# Side-chain replacements in a minibinder against ScpB

The target is the SMC-Scp complex subunit ScpB from Actinomycetes.

Target sequence: MSPDIGYDDLSDDAVSDAALGDASLADGGADEGPLNEPAPAPVVADEDVPAALEAVLLVVDSPVTDEALATAVGRSAAEVRAHLLAIAQRLTEARSGIDLREFAGGWRFYTRDVFAPVVERFVMDGTQTRLSRAALETLAVVAYRQPVTRARISAVRGVNVDGVVRTLLARGLIEEEGTDSDTGGTLYRTTEMFLERMGLASLEDLPALGPLLPDVDAIDDE

Starting binder sequence: GLTKKQLILLAASILAVLLERNGIEFDENGDDDDDDDEYDEEDEEEFRRNRKAVRKWFRRKRR

The predicted pose of the binder on its target:
Amino acid sequence: MSPDIGYDDLSDDAVSDAALGDASLADGGADEGPLNEPAPAPVVADEDVPAALEAVLLVVDSPVTDEALATAVGRSAAEVRAHLLAIAQRLTEARSGIDLREFAGGWRFYTRDVFAPVVERFVMDGTQTRLSRAALETLAVVAYRQPVTRARISAVRGVNVDGVVRTLLARGLIEEEGTDSDTGGTLYRTTEMFLERMGLASLEDLPALGPLLPDVDAIDDE
Amino acid sequence: GLTKKQLILLAASILAVLLERNGIEFDENGDDDDDDDEYDEEDEEEFRRNRKAVRKWFRRKRR
């Protein structure tokens, strides 16, 4: 909280603690100064737009819409879409290990499928041999409730699951399957890698909870 | 019947036993990617009891 310049600009704002002018500010929306506006999009030169899109895509946790990316770089969704398609083509022509894909209306980087054996071997050597109880709980929610959104997983578990979902994605145990029509959130399901790690031939071999529970028919939200 | 949390613990116990049977160990201590999940000794004891029950169930099915 150190920008003196921003502080000076606020002096002409109706934000100068209008407690005493409260009748004029409180009800008329006078305190709706520019503080509620999103920050303006940075100016991105035309030649830098593809690189700016790549930078944003590098840091996102989930697929991002054309419109969100367009807002981020200050361009139309149609122009951004053209750039995204060109980036995806360039990565494919270069045989990049990174593949840019559109899934259910959102864009995200993925590892290129031909390199899956390399990625799987690396992940299995490092982190795939260890799953915490929290990760197992989240994985279990997906396994028994799939397809399911992250928001739904979090609601069922009662905690924030952003980090664990990212970990399960990176380990190849869950994958995105689509977009929930009600919320717009990404839907998740278990993968073939999940079956291999569990020693199951199919999801039908996943033990049902009923035989292990006194008088409970199925997993419910209660 | 069981609460939602108890059902999740049972389901997680099933996965832990499946991993164990497939020769894969799990780390009871979470790492930094566990986020806001707090340790609870009652949950740990239930998790252990559930795994024991699941192992017993699998022994019966293999016969």

All structures and binding outcomes described here come from prediction rather than measurement.

## The first helix and the acidic segment that follows

Given K4->Q/L9->R/D27->K, the binder is expected to bind no differently from the starting design. Q4 keeps the contact with target V156 and adds a hydrogen bond to target R145. Where L9 lay against target R133 and E137, R9 forms a salt bridge with the glutamate but sits near the like-charged arginine, effects that may cancel. K27 stays against target R130 and makes backbone hydrogen bonds with L131 and R133.

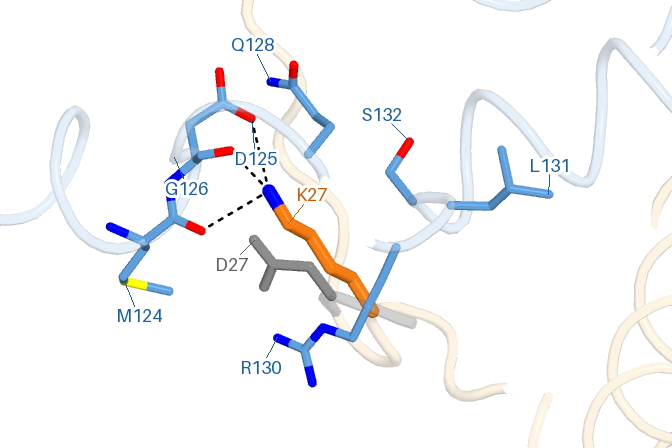
Binder replacement D27->K near target R130, L131 and S132, with the old side chain gray, the new one orange and target residues blue. Each close-up shows one of several predicted models, with close polar atoms joined by dashes; only those that persist from model to model count as bonds in the text.

The combination I24->V/G30->M/D36->S is predicted to be neutral for affinity. In the binder's loop, the shorter V24 loosens the contact with target R197, while M30 reaches target R130, L131 and S132, which glycine did not. Binder position 36 has no lasting contact either way. The starting design is retained.

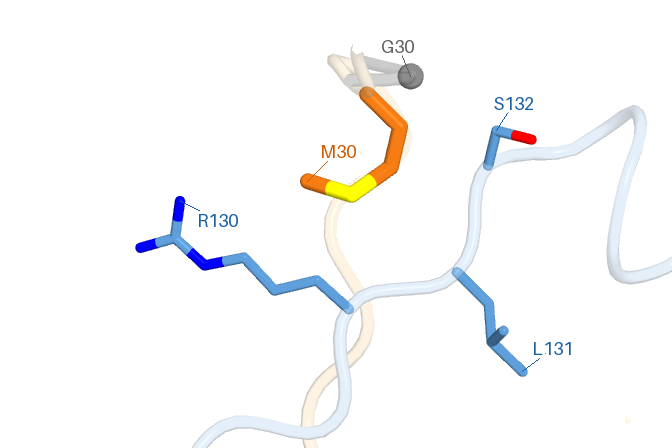
Binder replacement G30->M beside target R130, L131 and S132.

Carrying K4->R/N22->Q/D35->E, the binder is predicted to be about as strong as before. R4 rests on target V156 as lysine did. Q22 still meets target M198 and G199 but loses the asparagine's hydrogen bonds to the backbone of E196 and R197, and E35 loses a hydrogen bond to the target backbone. These bonds appear dispensable here.

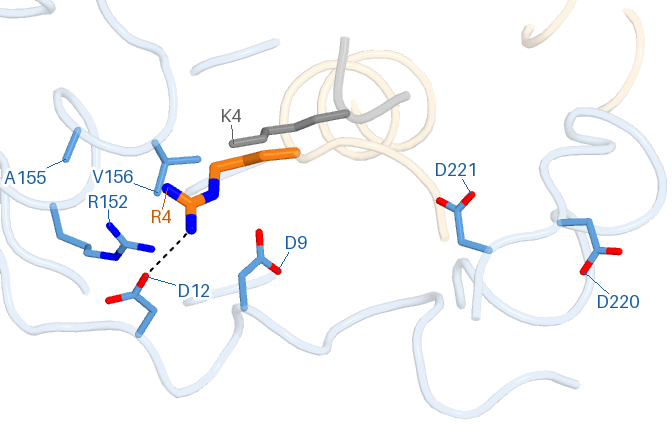
Binder replacement K4->R near target A155 and V156.

Following A12->R, the modelled complex is equally stable. This first-helix position keeps its contacts with target L136 and E137, and the arginine adds a salt bridge to E137. It also approaches target R133, which loses contact with binder F47, so attraction and repulsion may again balance.

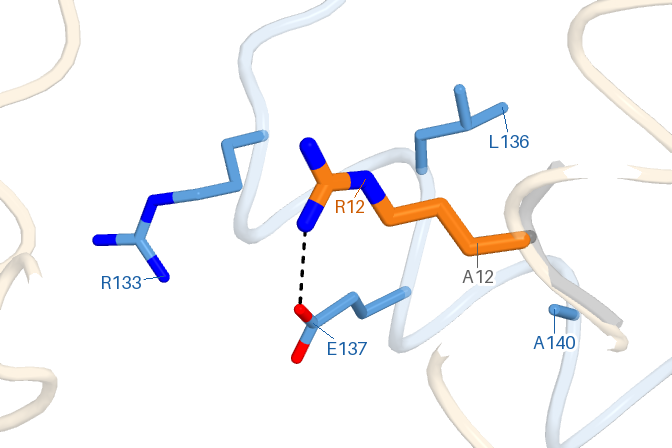
Binder replacement A12->R among target R133, L136, E137 and A140.

Variant D36->H is expected to preserve affinity. Neither residue at this second-helix position engages the target steadily, which probably explains why removing the charge matters little.

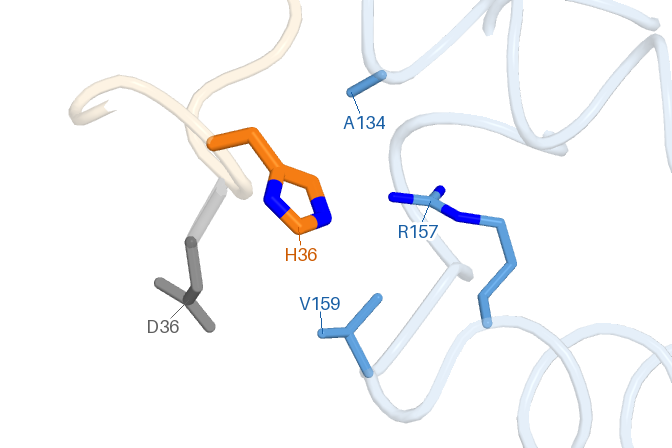
Binder replacement D36->H near target A134, R157 and V159, with the old binder overlaid on the new pose.

Once I14->V/L19->V/N22->D is made, the binder is predicted to grip more loosely, and the starting design stays. All three positions lie in the first helix. V14 keeps target P207 but loses L212, V19 keeps target M198 but loses R197, and D22 only grazes the stretch from E196 to G199. Since the Q22 variant tolerated losing the hydrogen bonds there, reduced nonpolar packing or the new negative charge is a likelier cause, although the replacements cannot be separated.

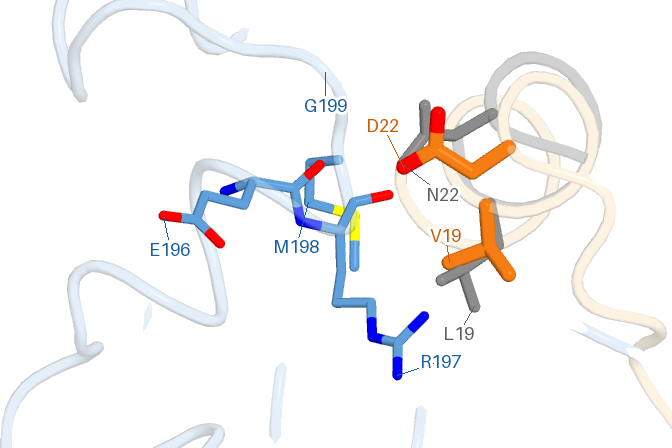
Binder replacements N22->D and L19->V beside target E196, R197, M198 and G199, with the old binder overlaid on the new pose.

With D33->E, the binder is expected to bind just as before. The charge is conserved, and neither side chain makes a persistent contact from the second helix. None of the replacements so far is carried forward.

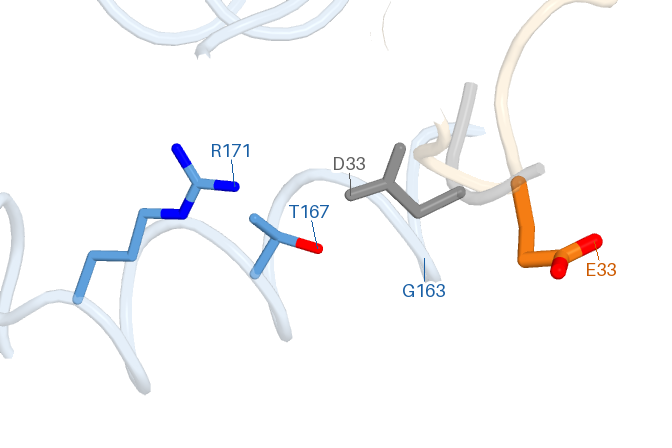
Binder replacement D33->E near target G163, T167 and R171.

## The target helix bearing R133 and E137

The prediction for I8->T/E25->P/E44->W is enhanced affinity, making this the best design so far. In the first helix, T8 gives up the isoleucine's contacts with target V141 and V156 but keeps E137, a neighbor that may suit its hydroxyl group. P25, like the glutamate, scarcely meets target R130, though it may stiffen the loop. In the third helix, W44 exchanges a salt bridge with target R133 for packing against it, and aromatic rings are often good partners for arginine. Binder F26 also gains contact with R133, and binder Y39 with target E137 and R157. The three replacements go forward together, with no individual credit assignable.

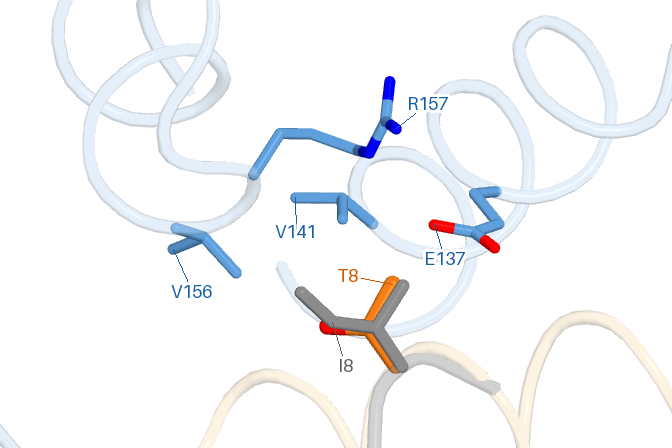
Binder replacement I8->T among target E137, V141, V156 and R157.

Carrying F47->L, the binder is computed to be weaker than the best design so far, so phenylalanine stays. Both residues touch target R133 from the third helix, and the contacts alone do not explain the loss. A flat aromatic face may suit the arginine better than a branched aliphatic chain.

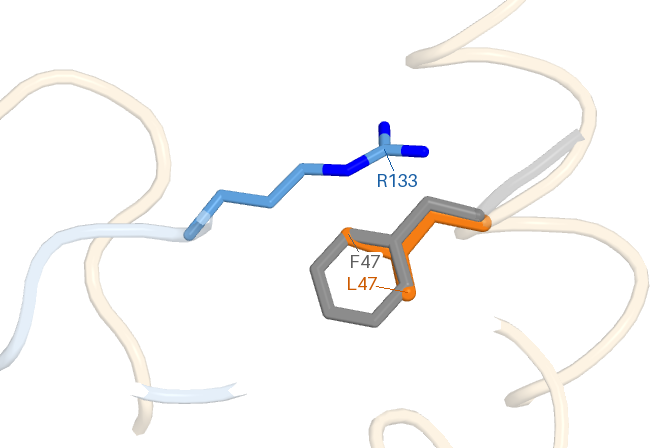
Binder replacement F47->L beside target R133, with the old binder overlaid on the new pose.

Following L2->M/A16->M/E38->D, the modelled complex is far less stable, and the variant is discarded. Near the binder's N terminus, M2 retains target L213 but loses P214. M16 presses on target L136, which alanine only brushed, and the shorter D38 loses faint contacts with target R157 and V159. The backbone hydrogen bond between binder D43 and target R133 also disappears. Crowding at position 16 is plausible, but these modest changes do not clearly account for so large a loss.

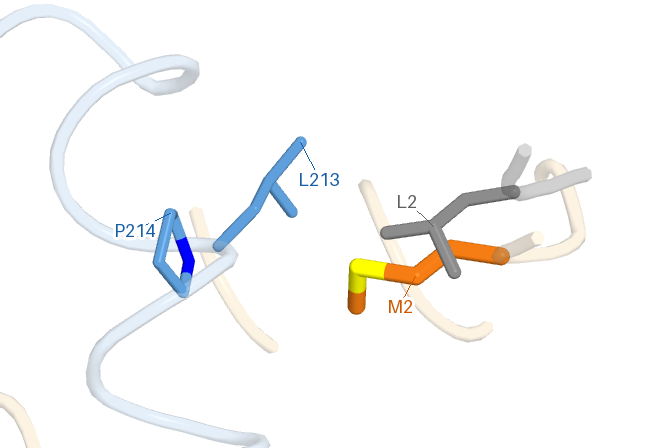
Binder replacement L2->M beside target L213 and P214.

## The middle of the first helix

Variant A11->M is predicted to lower affinity and is not kept. The alanine sits against target Y144, whereas methionine also reaches V141 and L209. More contact is evidently no advantage here, perhaps because the space suits a methyl group and a longer chain hinders close seating of the helix.

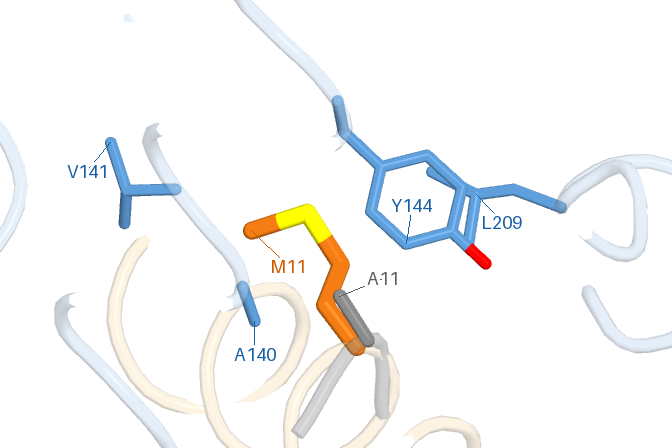
Binder replacement A11->M among target A140, V141, Y144 and L209.

Once A12->F is made, the binder is expected to hold the target less tightly, so alanine remains. The ring adds target R133 to the contacts with L136 and E137, but the binder shifts. Despite new contacts elsewhere, binder T8, Y39 and D43 lose interactions with target E137, R157 and R133, respectively. Because arginine was tolerated in the starting design, size alone is an unlikely explanation. A rigid ring may fit poorly where a flexible chain can bend aside and pair with E137.

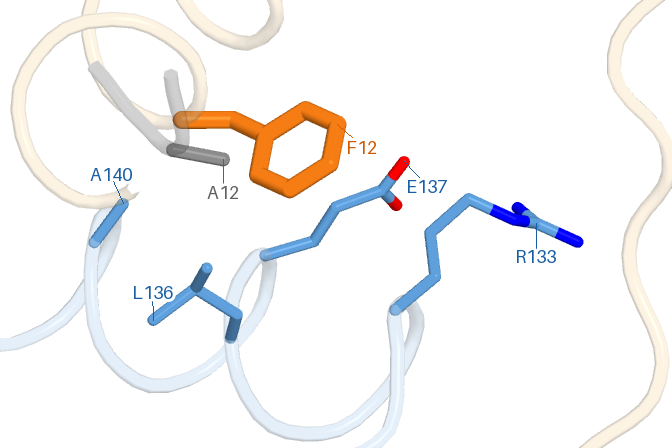
Binder replacement A12->F among target R133, L136, E137 and A140.

## The third helix and the target's C terminus

Given R49->K, the binder is predicted to bind better, and this becomes the best design so far. The arginine has no stable contact, whereas lysine lies against target I219, probably through its nonpolar stem, while keeping a positive charge near the acidic C terminus. Farther away, binder K4 gains a hydrogen bond to the backbone of target A155 and binder D35 meets target R133, although binder E38 approaches the like-charged target E137. The predicted gain belongs to this one replacement, but may partly reflect these distant adjustments.

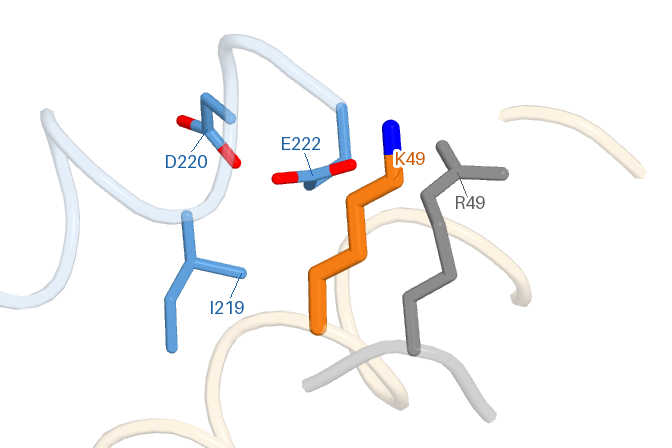
Binder replacement R49->K near target I219, D220 and E222.

The replacement K52->R is predicted to be neutral and is not adopted. Neither residue holds a contact with the target. The new hydrogen bond from binder K4 disappears without apparent cost, suggesting that it contributes little.

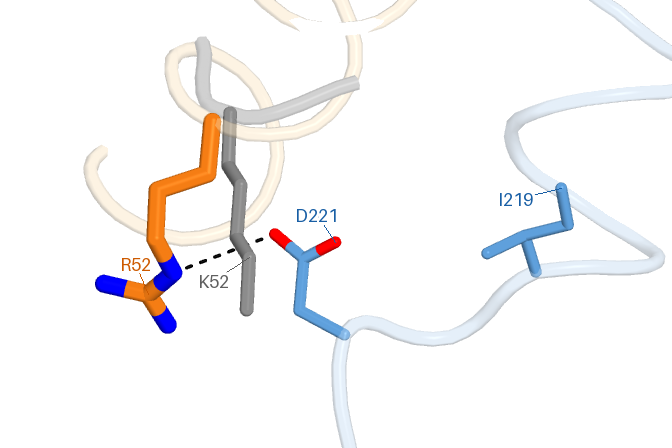
Binder replacement K52->R near target I219 and D221.

## Binder residues around target R133

Carrying F26->V/E38->N/K52->R, the binder is expected to be weaker than the best design so far, which is retained. In the loop, F26 covers target S132, R133 and L136, while valine reaches only L136. N38 escapes the like charge of target E137 but forfeits a salt bridge with R157 and contact with V159. Binder D35 also lets go of target S132 and R133. R52 again makes no lasting contact and was neutral alone, so the loss probably arises at position 26, position 38 or both.

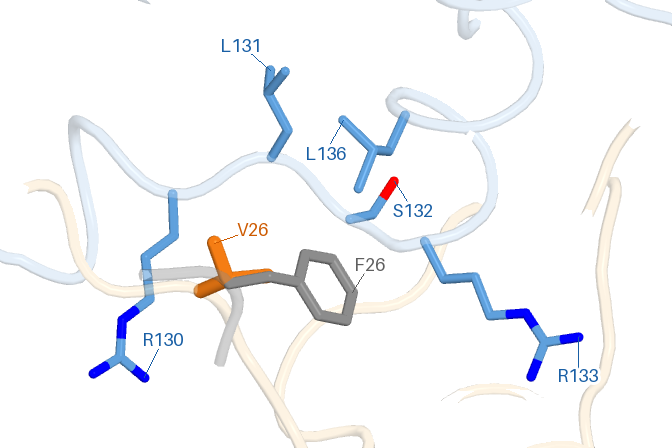
Binder replacement F26->V beside target R130, L131, S132, R133 and L136.

Following L9->A, the modelled complex is about equally stable, and leucine stays. In this design, both side chains only skim target R133 and E137, so shortening this first-helix residue removes little from the interface.

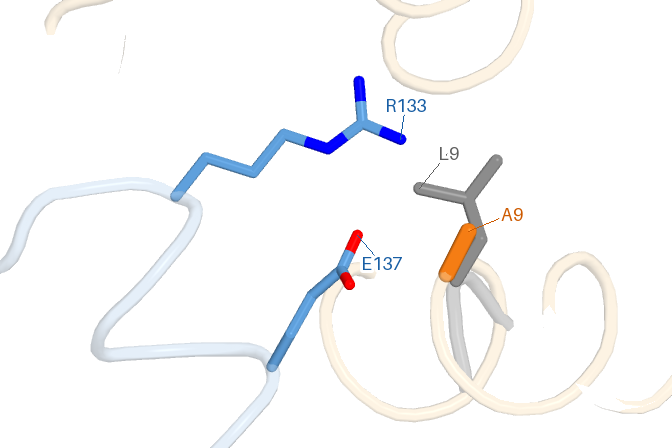
Binder replacement L9->A near target R133 and E137.

## What the predictions favor

The best design overall carries I8->T/E25->P/E44->W/R49->K and is predicted to bind far better than the starting design, with a confidently modelled interface.

Final binder sequence: GLTKKQLTLLAASILAVLLERNGIPFDENGDDDDDDDEYDEEDWEEFRKNRKAVRKWFRRKRR

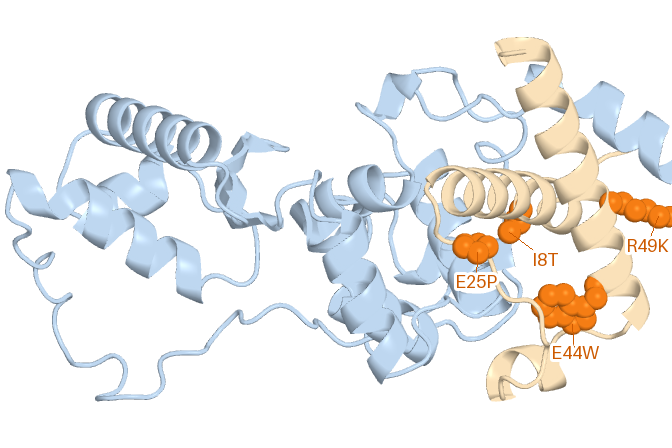
The final complex, with the target pale blue, the binder pale orange and side chains that differ from the start shown as orange spheres.

The predictions favor a first helix that presents a largely nonpolar face. Binder L10 and I14 meet the target's P207 to L213 segment, supported by W57 from the third helix, while L15, L18 and L19 gather around target M198. Several of these were never varied, so their importance is inferred from the structure. Alanine suits binder position 11, opposite target Y144, and suffices at position 12.

Around target R133, the predictions favor aromatic side chains at binder positions 26, 44 and 47, with direct evidence only for F47. Lysine is preferred to arginine at position 49, beside target I219. T8 and P25 belong to the favored set without separate proof, and E38 is worth keeping for its salt bridge with target R157. Binder positions 9, 33, 36 and 52 tolerate the replacements tried.

The changes to avoid are methionine at binder position 11, phenylalanine at 12 and leucine at 47, along with the combinations that shorten 14 and 19, enlarge 16, or remove the ring at 26. On this target, an added contact or salt bridge does not by itself predict tighter binding.